Substitutions in a nanobody against a rhodanese domain-containing protein

The target is a rhodanese domain-containing protein from Campylobacterota.

Target sequence: MKKIIFIMMIGVSLMAQFKTISTSDVEQIVKDGKIAIIDIRRADEFKQYGTIKGSHKLTFFDSKGAYDIQKWMAKFTKIVKTKDTPFVLVCAHANRTKAVGRFLNENGYTNVQELDGGINYGWIDKGKKTVK

Starting nanobody, numbered sequentially along the chain: QVQLQESGGGLVQAGGSLKLSCTASGLSSNLTAMGWFRQIARKKREFVASIRVLTGVTNYLDSVKGRFIISRDDAKNTLYLQMNSLKPEDTAVYYCAAKDGLFGAGSGTVKIYWGQGTQVTVSS

All structures and binding changes described here are computed predictions, not experimental observations.

Trial 1 makes the Asn30→Asp/Gly108→Ala variant, which should bind the target less tightly than the starting nanobody, our initial template. The substitutions lie in the binding loops CDR1 and CDR3, respectively. Neither design can be placed reliably on the target, so contacts cannot explain the difference. The template is unchanged.

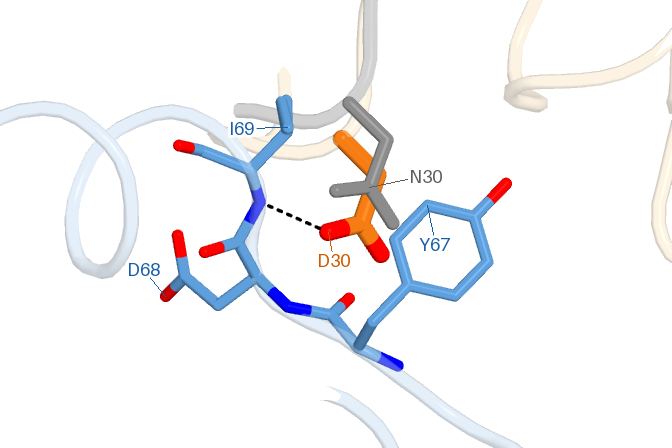
Asn30→Asp near target Tyr67, Asp68 and Ile69, with the old side chain gray, the new one orange and target residues blue. Here and below, any dashes link polar atoms that lie close in one sampled model; the text goes by what most predictions agree on, which may be fewer bonds.

In trial 2, Arg52→Leu, when placed in the template, favorably shifts predicted binding. A long, charged CDR2 side chain becomes shorter and nonpolar, and the nanobody now settles into a defined position. Leu52 only grazes target Glu106 and Asn107, so removing arginine may matter more than adding leucine. This variant becomes the template.

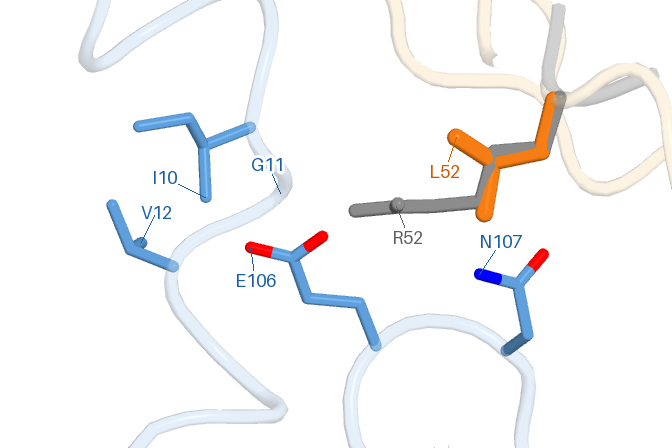
Arg52→Leu with target Ile10, Val12, Glu106 and Asn107.

With Leu52→Lys/Leu54→Tyr in place in trial 3, the target is expected to be engaged better than by the template. In CDR2, Lys52 rests against target Asn107, which leucine only brushes. Tyr54 keeps its predecessor's contacts with target Met73 and Phe103 and trades Asn107 for Ile69, so its ring plausibly suits this nonpolar patch between helices. Binder Thr55 gains a hydrogen bond to the backbone of target Asn107, while binder Thr109 loses its backbone bond to target Tyr67. Both substitutions are carried forward and share the credit.

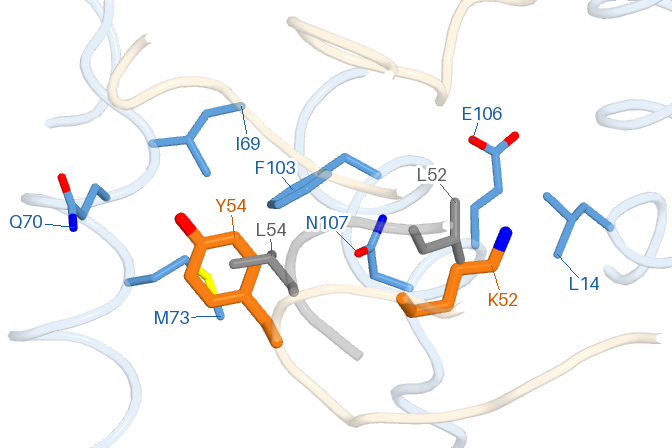
Leu52→Lys/Leu54→Tyr with target Ile69, Met73, Phe103 and Asn107.

Trial 4 brings Asn30→Leu/Thr32→Tyr, which I'd call a predicted loser by a wide margin. In the template's CDR1, Asn30 lies against target Tyr67 and Ile69 and hydrogen-bonds to the Ile69 backbone, while Thr32 meets target Phe103. The variant has no reliable placement. A leucine side chain cannot make that bond, and tyrosine may be too bulky at position 32, so either could be responsible. The template stays.

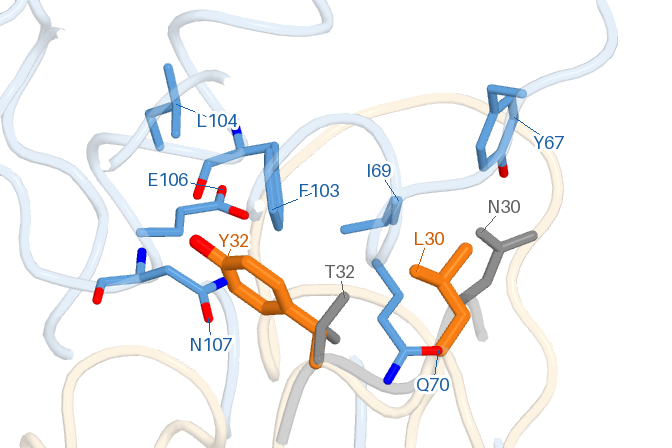
Asn30→Leu/Thr32→Tyr laid onto the earlier design's pose, with target Tyr67, Ile69 and Phe103.

The Ser29→Ala/Ile112→Leu variant of trial 5 should bind less tightly than the template. Ala29 keeps CDR1's backbone-to-backbone hydrogen bond with target Gln70, but loses serine's packing there and its hydrogen bond to target Asp68. In CDR3, position 112 exchanges a faint contact with target Phe6 for a firmer one with Met9, and binder Arg45 leaves target Ile5. The missing hydroxyl is a plausible cause, though it is not tested alone. Neither substitution is kept.

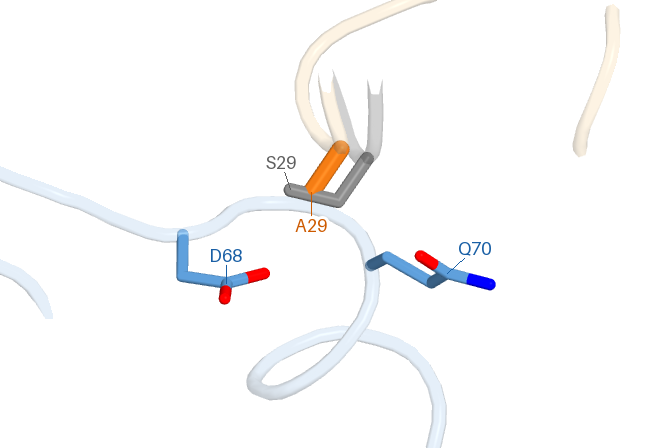
Ser29→Ala with target Asp68 and Gln70.

In trial 6, Asn30→Thr/Phe103→Asp shifts predicted binding sharply for the worse. Binder Phe103, in CDR3, has no steady target contact to lose, yet the variant no longer docks convincingly. Threonine can hydrogen-bond, but may be too short to reach the target backbone as Asn30 does. The added charge could also contribute. The pair is dropped.

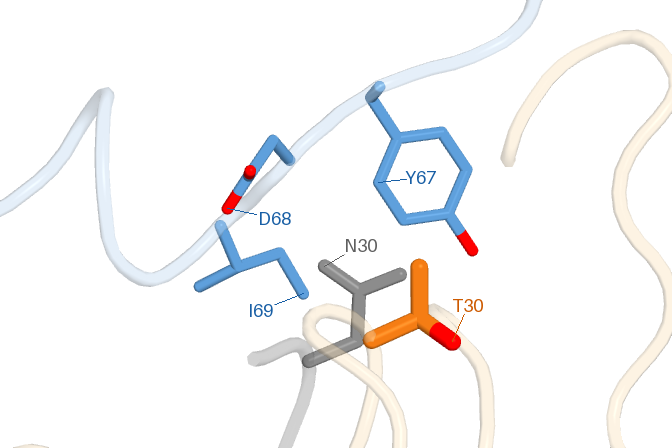
Asn30→Thr with target Tyr67, Asp68 and Ile69.

With Asn30→Arg/Gly104→Asn in trial 7, modelled engagement of the target is far worse than the template's. Again no dependable complex emerges. Arginine may overfill the site beside target Tyr67 and Ile69, and replacing binder Gly104, which just brushes target Ala99, may restrict how CDR3 bends. The template stands.

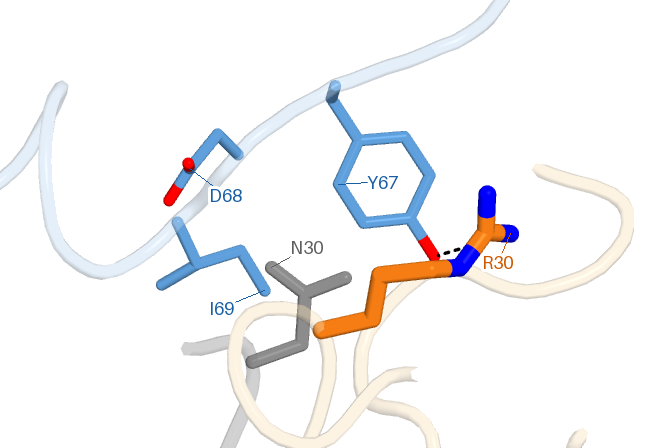
Asn30→Arg with target Tyr67, Asp68 and Ile69.

Trial 8 combines Ser29→Arg/Asn30→Leu/Val57→Tyr/Ile112→Leu, which I'd call a heavy loser for predicted binding. It removes the two CDR1 side chains that hydrogen-bond to target Asp68 and Ile69, and enlarges binder Val57, which sits against target Lys83. With four substitutions and no trustworthy placement, the blame cannot be assigned. None is retained.

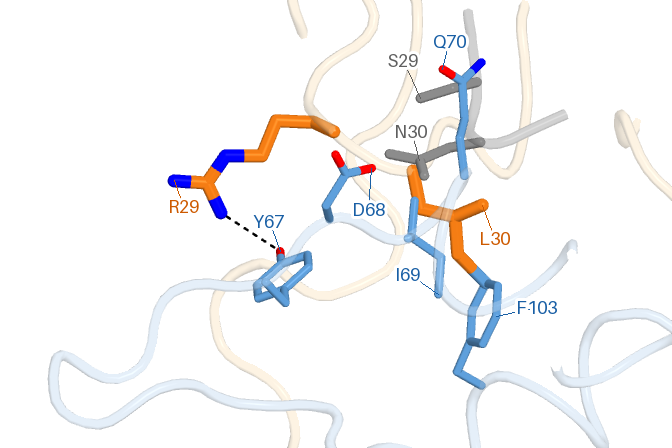
Ser29→Arg/Asn30→Leu with target Tyr67, Asp68, Ile69 and Gln70.

The Asp100→Glu/Phe103→Gln variant of trial 9 should bind more tightly than the template. Both positions lie in CDR3. Neither acid at binder position 100 holds a steady target contact, and Gln103 adds only a light touch on target Ala99. However, binder Leu102 now packs against target Val100, suggesting that the pair helps indirectly by reseating the loop. This variant becomes the template.

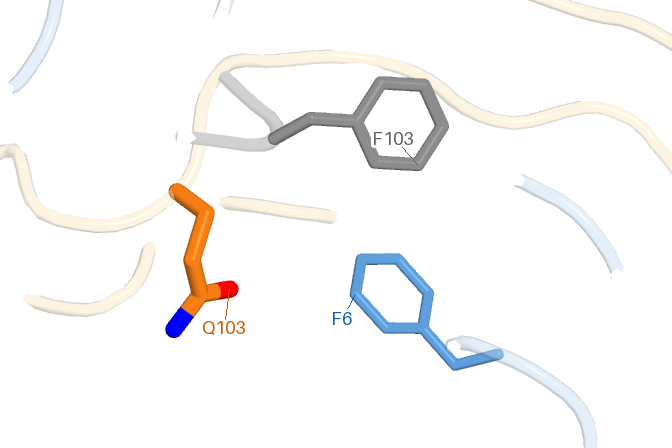
Phe103→Gln with target Phe6, the old binder laid onto the new pose.

In trial 10, Tyr54→Val/Val57→Asp/Val110→Phe/Ile112→Trp causes a large unfavorable shift in computed binding. Val54 still meets target Met73 and Phe103 and picks up Asn107, but lacks tyrosine's contact with Ile69 and its hydrogen bond to the Gln70 backbone. Binder Leu102 also leaves target Ala99 and Val100. A new salt bridge from Asp57 to target Lys83 apparently cannot compensate, and the two new CDR3 aromatics find no steady partner. The set is discarded.

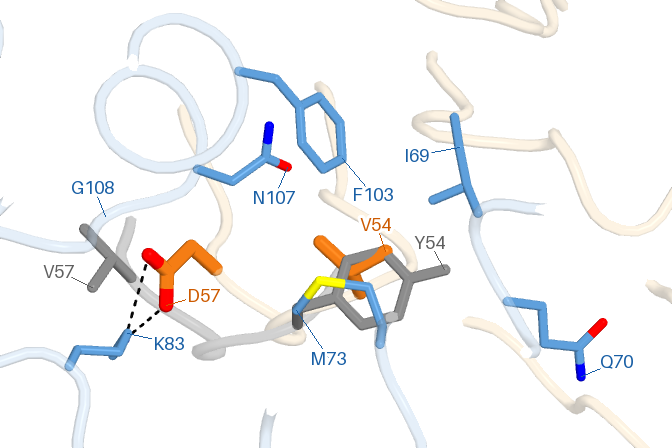
Tyr54→Val/Val57→Asp with target Ile69, Gln70, Met73, Lys83 and Phe103.

With Lys52→Leu/Thr55→Ser/Val57→Lys/Gln103→Phe in trial 11, the target should be engaged about as well as by the template. Position 52 moves from target Asn107 to Ile10, and binder Phe103 reaches target Ile7. Meanwhile Ser55 lacks threonine's contacts with target Gly108 and Tyr109, and binder Leu102 loses target Ala99 and Val100. Gains near the target's N-terminus seem to offset losses elsewhere. The template is unchanged.

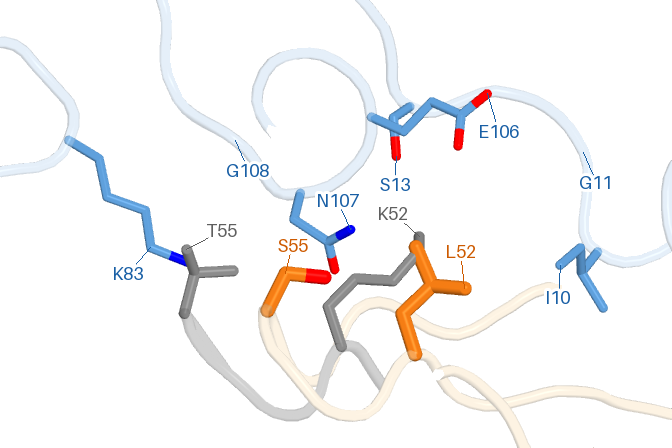
Lys52→Leu/Thr55→Ser with target Ile10, Lys83, Asn107 and Gly108.

Trial 12 isolates Lys52→Leu, which I'd call a loser for predicted binding. Leucine keeps the contact with target Asn107 and adds Ile10, so the contacts do not explain the decline. Touching more of the target is no guarantee of improvement. The template keeps lysine.

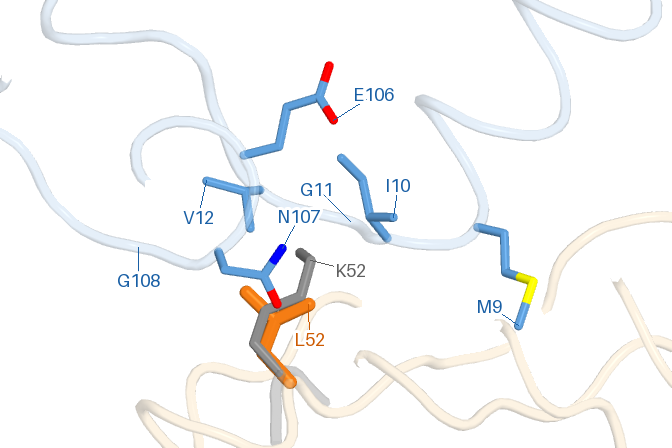
Lys52→Leu with target Ile10, Val12, Glu106 and Asn107.

The Thr55→Ser/Val57→Lys variant of trial 13 should bind about as well as the template. Ser55 stays against target Asn107 without threonine's hydrogen bond, and Lys57 gives up valine's faint contacts with target Lys83 and Gly108. Binder Tyr54 loses its bond to target Gln70 but gains one from its own backbone to target Lys83. These exchanges appear to balance, and the pair is not adopted.

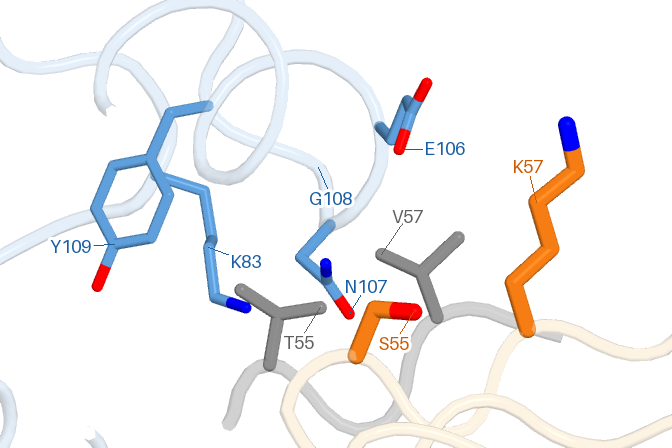
Thr55→Ser/Val57→Lys with target Lys83, Asn107, Gly108 and Tyr109.

In trial 14, Lys52→Leu/Thr55→Ser/Gly56→Asp/Thr109→Ser, when placed in the template, favorably shifts predicted binding. The nanobody moves on the target, and position 52 goes from target Asn107 to Val12. Ser55 keeps only the packing against target Asn107, while Asp56 has no steady partner. In CDR3, Ser109 hydrogen-bonds to target Tyr67, which threonine merely grazes. Binder Tyr54 adds contact with target Asn107 and a backbone bond to Lys83. Because Lys52→Leu alone is unfavorable, the benefit presumably comes from the other substitutions or from the combination. All four enter the template.

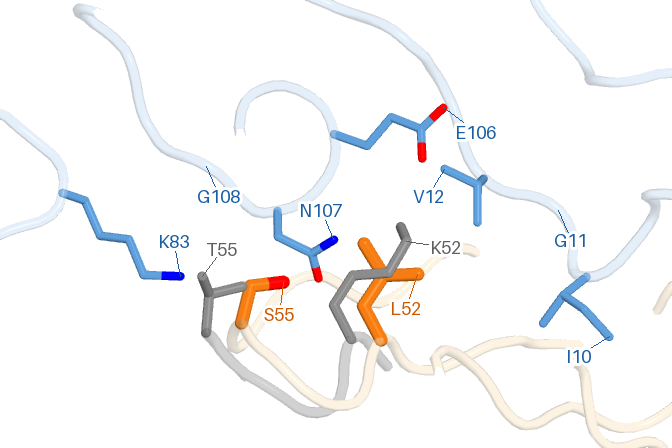
Lys52→Leu/Thr55→Ser with target Ile10, Val12, Lys83 and Asn107.

With Ser50→Leu in trial 15, the target is expected to be engaged about as well as by the template. Ser50, in CDR2, already lies against target Ile10, and the larger leucine only skims it, so the added nonpolar surface seems to go unused. Serine stays.

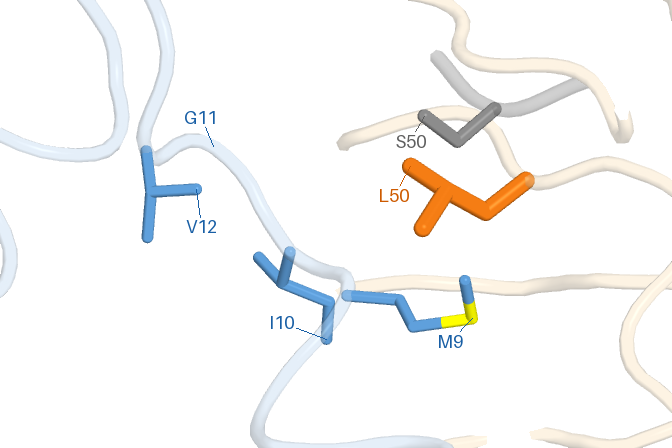
Ser50→Leu with target Met9, Ile10, Gly11 and Val12.

The best design overall comes from trial 14 and is predicted to bind far better than the starting nanobody. It carries Arg52→Leu/Leu54→Tyr/Thr55→Ser/Gly56→Asp/Asp100→Glu/Phe103→Gln/Thr109→Ser, and its interface is modelled with confidence.

Final sequence: QVQLQESGGGLVQAGGSLKLSCTASGLSSNLTAMGWFRQIARKKREFVASILVYSDVTNYLDSVKGRFIISRDDAKNTLYLQMNSLKPEDTAVYYCAAKEGLQGAGSGSVKIYWGQGTQVTVSS

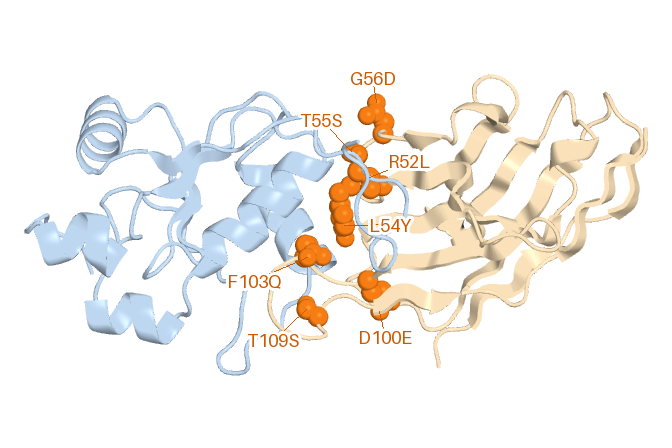
The final complex, with the target pale blue, the binder pale orange and side chains that differ from the start as orange spheres.

The predictions favor small polar side chains facing the target's Tyr67 to Gln70 stretch, where binder Ser29, Asn30 and Ser109 supply hydrogen bonds. Against the helices they favor larger nonpolar surfaces: binder Tyr54 covers target Ile69, Met73 and Phe103 while bonding to the Gln70 backbone, and binder Leu102 nestles among target Phe60, Tyr67, Ala99, Val100 and Phe103. Binder Phe37, Phe47 and Leu52 meet the nonpolar stretch from target Met9 to Val12, although the preference at position 52 depends on the surrounding sequence. A small hydroxyl-bearing residue at binder position 55 suits target Asn107.

The predictions argue against replacing binder Ser29 or Asn30, or shrinking Tyr54. Every such variant fares worse, although each also carries other substitutions. They also give little reason to add bulk at binder positions 50, 110 or 112, or to accept a new salt bridge at the cost of packing against the helices.